# Editing a nanobody against a phage head-tail connector protein

The target is a phage gp6-like head-tail connector protein from Dysgonomonas: MSKISTIEQIEALFMPTAFEIVKKQNPDIDDIDALSLSWKILWSASDLYDEAIENGQTESQALSIAFDLFSNTYQSIAS

The starting binder is a nanobody: QVKLEESGGGLVQAGGSLRLSCAASGSISSIHSMGWFRQAPGKEREFVADIILSRGRTYYADSVKGRFTIYRDNYKNTVYLQMNSLKPEDTAVYYCNAFDLPRIRQYWGQGTQVTVSS

Predicted starting complex, target first:
Amino acid sequence: MSKISTIEQIEALFMPTAFEIVKKQNPDIDDIDALSLSWKILWSASDLYDEAIENGQTESQALSIAFDLFSNTYQSIAS
Amino acid sequence: QVKLEESGGGLVQAGGSLRLSCAASGSISSIHSMGWFRQAPGKEREFVADIILSRGRTYYADSVKGRFTIYRDNYKNTVYLQMNSLKPEDTAVYYCNAFDLPRIRQYWGQGTQVTVSS
């Protein structure tokens, strides 16, 4: 099997979630801006994953670092 | 505030080349990435290319891979899009985009028209 890139898994799993988070945090954002912002977040997460792998971390550690980007950029809104 | 100044658009024959430039100014210290989106008449704005300024990592839409190259200057405040082997399907307004990662905020240029004639 060609390597199933964990980056591809991040993109497939997190794009709907990134879009949902962006819309939730920015209720008045239009869809074009929400989509573009979601892409920018995902590319940043992908780069963090790749950097971790290049630095000798495990795939599990690299995923944790990429996921922390989403966690750190997400704010809980007290309703 | 971040300001983006685009240049380099124009009319070109199919098979030709253009280079777009985008210079960022203002409060740019937290800008993590810069890139390009495009929008053709009657279509949604779509991703074209992106570069992570600190590491130089690039991303491309499949439709432009191998034909377009994004790169940054040494000061990491200007990005370029080299567009080769242009096709009529590349006709669009090209928008520069900058992303402030800590603030989860993006900025747009005003757009530059690229028209590829057959």

The site is mostly helical. It includes target Lys40, Trp43 and Ser44, an acidic stretch from Asp47 to Glu54, and hydrophobic residues such as Leu37 and Ile41. Numbering runs sequentially along each chain, without an antibody scheme.

Every structure and binding effect here is computed, not measured. Each mutant is made from, and compared with, the reference: the best design so far.

## CDR1 and CDR2 along the target helix

We begin with lysine in place of binder Arg55, which lies against target Asp47 and Glu51 and forms salt bridges with Asp47 and Glu54. With this edit, the target is predicted to be held more weakly. The mutant has no reliable pose to inspect, but arginine's broader charged group may span these carboxylates better.

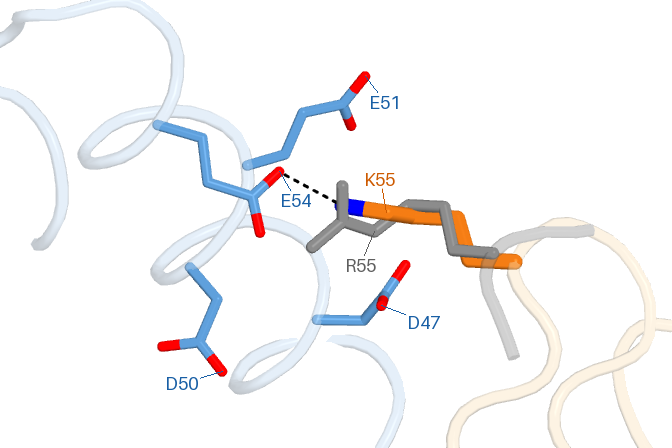
Lysine in place of Arg55 near target Asp47, Asp50, Glu51 and Glu54, with the old side chain gray, the new one orange and target residues blue. In every panel, a dashed line is a polar contact in that particular model; some don't hold up in repeat predictions, and the text doesn't count them.

Next is aspartate in place of His32, a CDR1 residue that touches and hydrogen-bonds to target Ser44. Predicted affinity goes up, and this mutant becomes the reference. Asp32 keeps the hydrogen bond, perhaps as a more compact partner. Contacts shift elsewhere too: binder Ile104 gains target Ile21, Val22 and Gln25, while binder Ser33 loses its hydrogen bond to target Lys40.

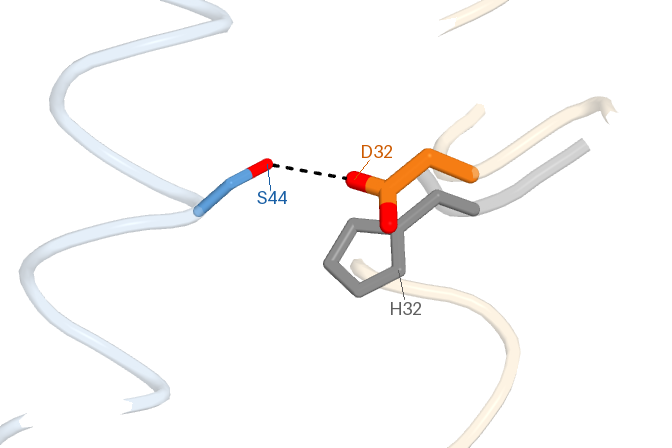
Aspartate in place of His32, beside target Ser44.

In CDR2, proline goes in place of Asp50, which forms a salt bridge with target Lys40 and rests against Trp43. The computed outcome is a large loss of binding. Proline still touches Trp43 but cannot pair with the lysine, a likely cost, and it may also strain the binder's backbone.

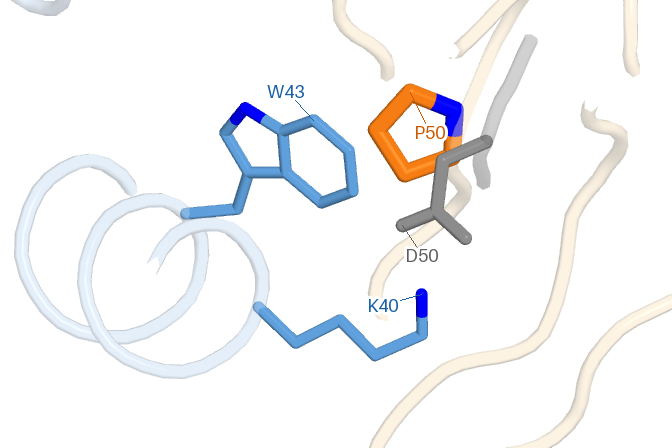
Proline in place of binder Asp50, with target Lys40 and Trp43.

Another mutant has proline in place of Ser33, which now only grazes target Lys40. Modelled binding is much weaker than for the reference. No dependable pose emerges; proline may distort the end of CDR1.

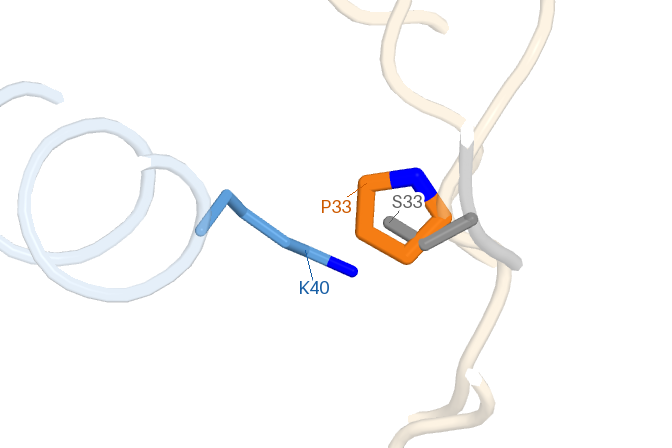
Proline in place of Ser33, overlaid on the reference pose near target Lys40.

Histidine in place of Ile52 changes a CDR2 side chain lying against target Trp43 and Asp47. The predicted verdict is impaired binding. His52 touches Trp43 and Ser44 but leaves Asp47, suggesting that a flat, polar ring fits this spot less well.

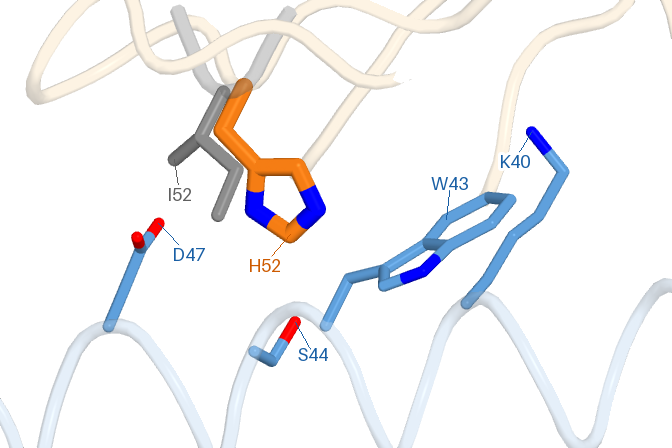
Histidine in place of Ile52, with target Lys40, Trp43, Ser44 and Asp47.

Back in CDR1, leucine in place of Asp32 changes the hydrogen-bond partner of target Ser44. The mutant is expected to hold the target far more weakly. Its pose is uncertain, but histidine and aspartate can both bond to that hydroxyl, and leucine's side chain cannot.

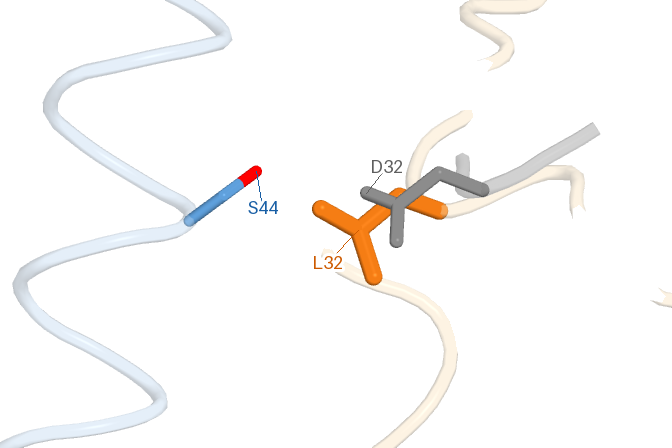
Leucine in place of Asp32, beside target Ser44.

Now comes leucine in place of Ile52, the residue against target Trp43 and Asp47. Computed affinity rises, making this the reference. Leu52 keeps both contacts, and the backbone of binder Pro102 gains a hydrogen bond to target Ser76. Moving the side chain's branch point outward may improve the fit.

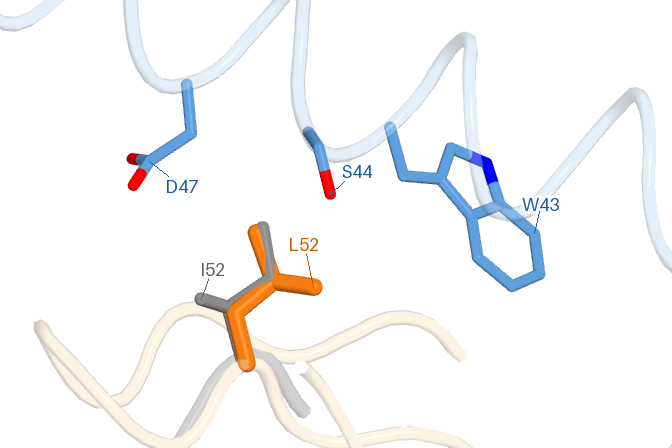
Leucine in place of Ile52, with target Trp43, Ser44 and Asp47.

Further along CDR2 is leucine in place of Tyr59, which leans on target Trp43 and hydrogen-bonds to its backbone. The predicted result is a loss of binding. Leu59 keeps the contact without the hydrogen bond, and binder Phe47 loses touch with Trp43. Tyrosine's ring and hydroxyl may both be useful here.

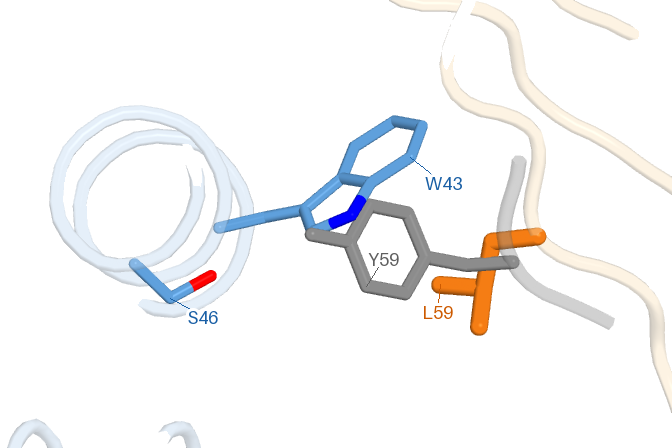
Leucine in place of Tyr59, with target Trp43 and Ser46.

Arginine in place of Ser33 revisits the position that just brushes target Lys40. Binding is predicted to be far weaker than for the reference. Arg33 does reach target Trp43, hydrogen-bond to Ser44 and form a salt bridge with Asp47. However, binder Leu52 loses Trp43 and binder Arg55 loses Asp47, so the long side chain seems to displace better-placed neighbours.

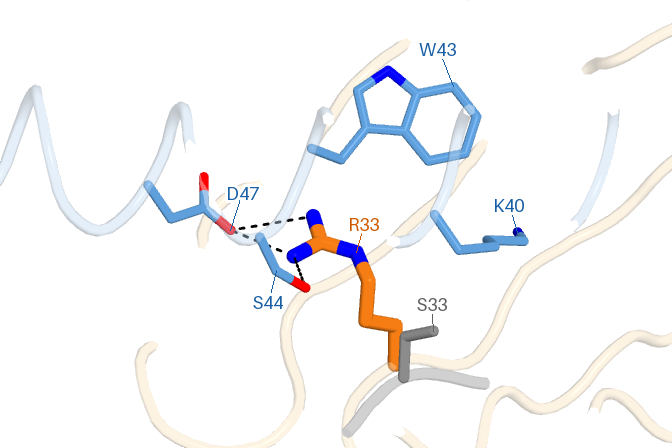
Arginine in place of Ser33, with target Lys40, Trp43, Ser44 and Asp47.

## CDR2 and the acidic stretch

Binder Arg57 forms salt bridges with target Asp47 and Asp50, and the next mutant has lysine in its place. The modelled verdict is no real change, so the reference stays. Lys57 loses both bridges and only skims Asp47. Perhaps a positive charge near the acids is enough.

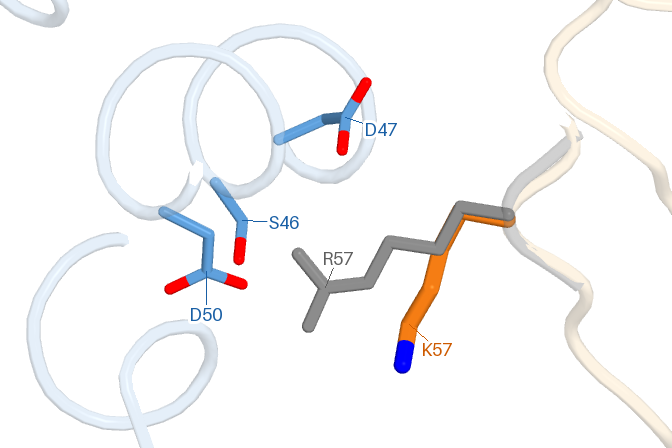
Lysine in place of Arg57, with target Ser46, Asp47 and Asp50.

Tyrosine in place of Arg57 alters the same partner of target Asp47 and Asp50. Its predicted hold on the target is much weaker. No trustworthy pose results, but the contrast with lysine suggests that this position needs positive charge, flexibility or both.

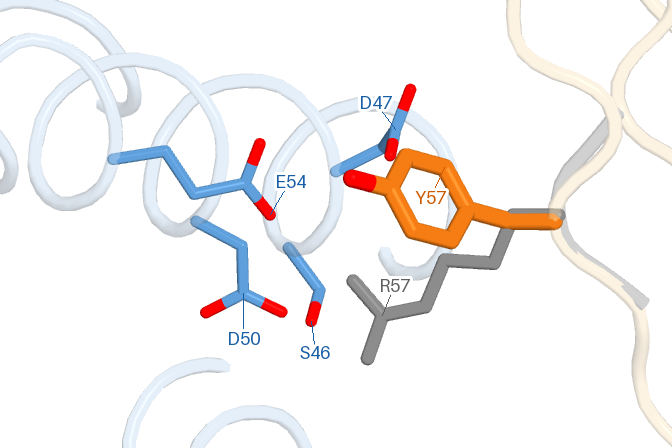
Tyrosine in place of Arg57, overlaid on the reference pose near target Ser46, Asp47, Asp50 and Glu54.

Next, arginine goes in place of Leu52, which sits against target Trp43 and Asp47. Expected affinity falls. Arg52 touches Asp47 and hydrogen-bonds to Ser44, but forms no salt bridge and gives up Trp43. That nonpolar contact is probably worth more than the new bond.

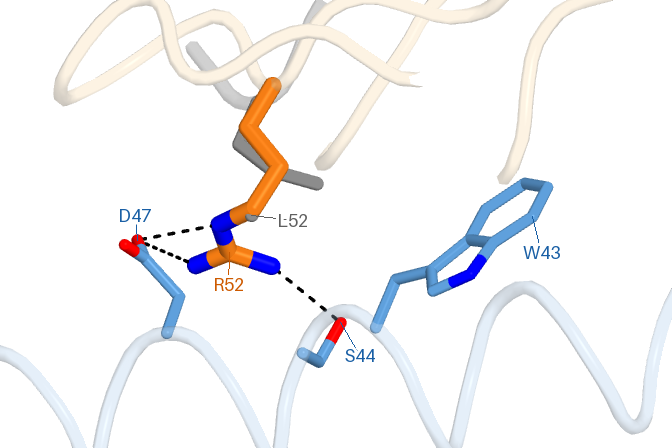
Arginine in place of Leu52, with target Trp43, Ser44 and Asp47.

Arginine in place of Ser54 changes a CDR2 residue that scarcely reaches target Asp47. The computed outcome is a gain in binding, and the mutant becomes the reference. Arg54 forms salt bridges with target Asp47 and Glu51, while binder Arg55 keeps its own. The added charge probably helps because it finds partners without evicting a neighbour.

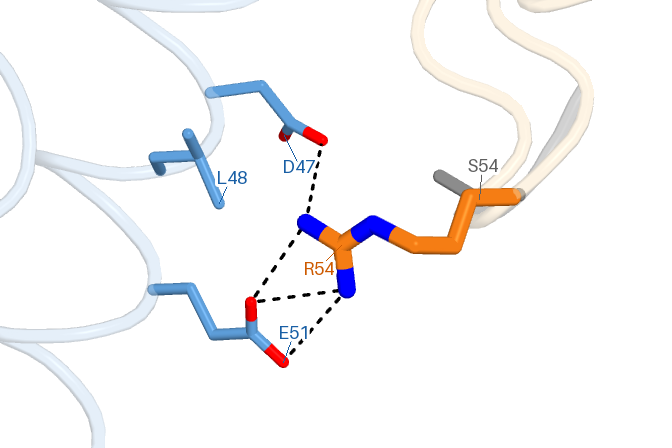
Arginine in place of Ser54, with target Asp47, Leu48 and Glu51.

## CDR3 and the surface around Trp43

In CDR3, lysine goes in place of Arg103, whose backbone hydrogen-bonds to target Gln25. Predicted binding is about the same as for the reference, which stays. Lys103 makes only marginal contact with Gln25, suggesting that neither the bond nor the choice of basic side chain matters much.

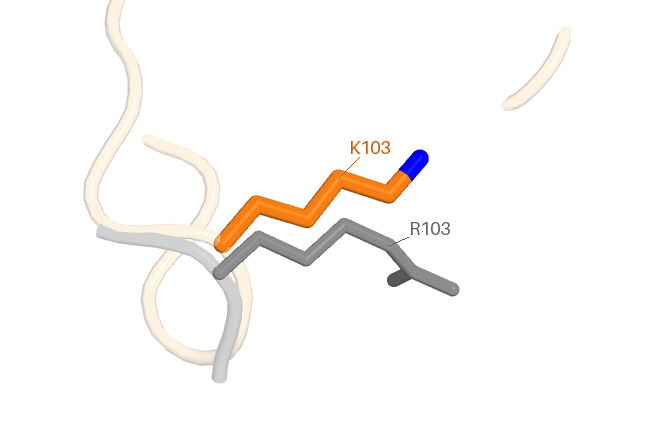
Lysine in place of Arg103, with no target residue close enough to draw.

Arginine in place of Leu52 returns, now with Arg54 present and the leucine still against target Trp43 and Asp47. The predicted verdict is again impairment. This time Arg52 touches Trp43 and hydrogen-bonds to Ser44 and the Lys40 backbone, but leaves Asp47. Histidine and arginine each lose one of the two contacts that isoleucine and leucine keep, which may explain the pattern.

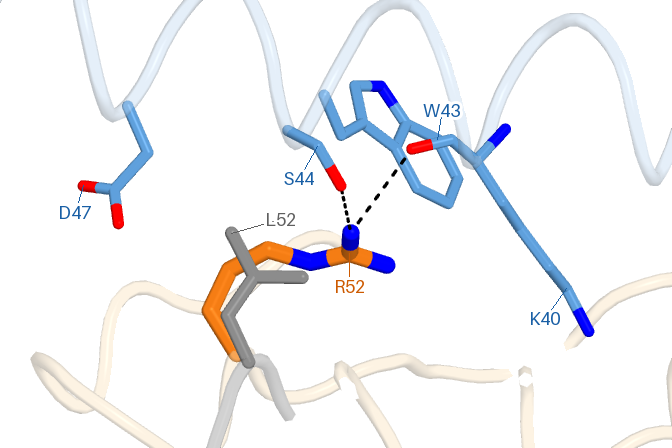
Arginine in place of Leu52, with target Lys40, Trp43, Ser44 and Asp47.

Valine in place of Ile104 shortens a CDR3 residue that touches target Ile21, Val22, Gln25, Ile41 and Thr73, with a backbone hydrogen bond to Asn26. The target is predicted to be held more tightly, and this becomes the reference. Val104 lets go of Ile41 and Thr73 but keeps the rest. Binder Pro102 regains its bond to target Ser76, lost when Arg54 arrived, so the smaller residue may let the loop settle better.

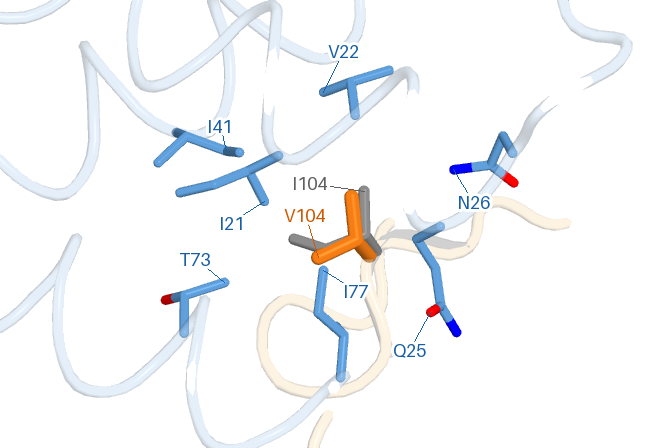
Valine in place of Ile104, with target Ile21, Val22, Gln25, Asn26, Ile41, Thr73 and Ile77.

Also in CDR3, leucine goes in place of Phe99, whose ring lies against target Leu37, Lys40 and Ile41. Computed affinity drops sharply. Leu99 no longer reaches Ile41, and binder Leu52 loses target Trp43. The broad ring probably fills a space that leucine cannot.

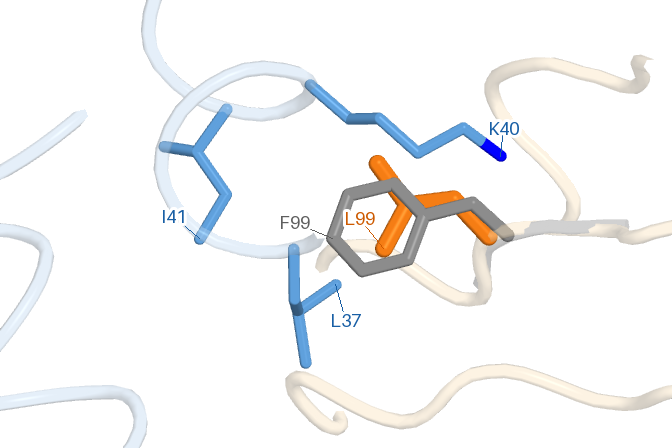
Leucine in place of Phe99, with target Leu37, Lys40 and Ile41.

## What this target wants

The best design carries aspartate in place of His32, leucine in place of Ile52, arginine in place of Ser54 and valine in place of Ile104. Its modelled interface is confident, and it is predicted to bind far better than the starting nanobody.

Its sequence is: QVKLEESGGGLVQAGGSLRLSCAASGSISSIDSMGWFRQAPGKEREFVADILLRRGRTYYADSVKGRFTIYRDNYKNTVYLQMNSLKPEDTAVYYCNAFDLPRVRQYWGQGTQVTVSS

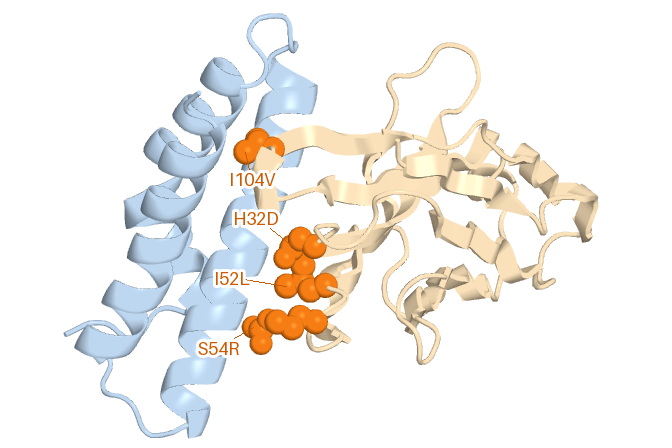
The final complex, with the target pale blue, the binder pale orange and the side chains that differ from the start as orange spheres.

The predictions favor positive charge facing the target's acidic stretch: arginine at binder positions 54 and 55, and arginine or lysine at 57. They also favor binder Asp50 paired with target Lys40, and a small hydrogen-bonding residue at binder position 32 for target Ser44.

Shape matters alongside charge. The models prefer binder Leu52 and Tyr59 against target Trp43, the ring of binder Phe99 over target Leu37 and Ile41, and a compact valine at binder position 104 beside target Ile21 and Val22.

In the binder, they disfavor proline at 33 or 50, arginine at 33, histidine or arginine at 52, tyrosine at 57, and leucine at 32, 59 or 99. Extra contacts are not enough, especially when they cost a neighbour its own.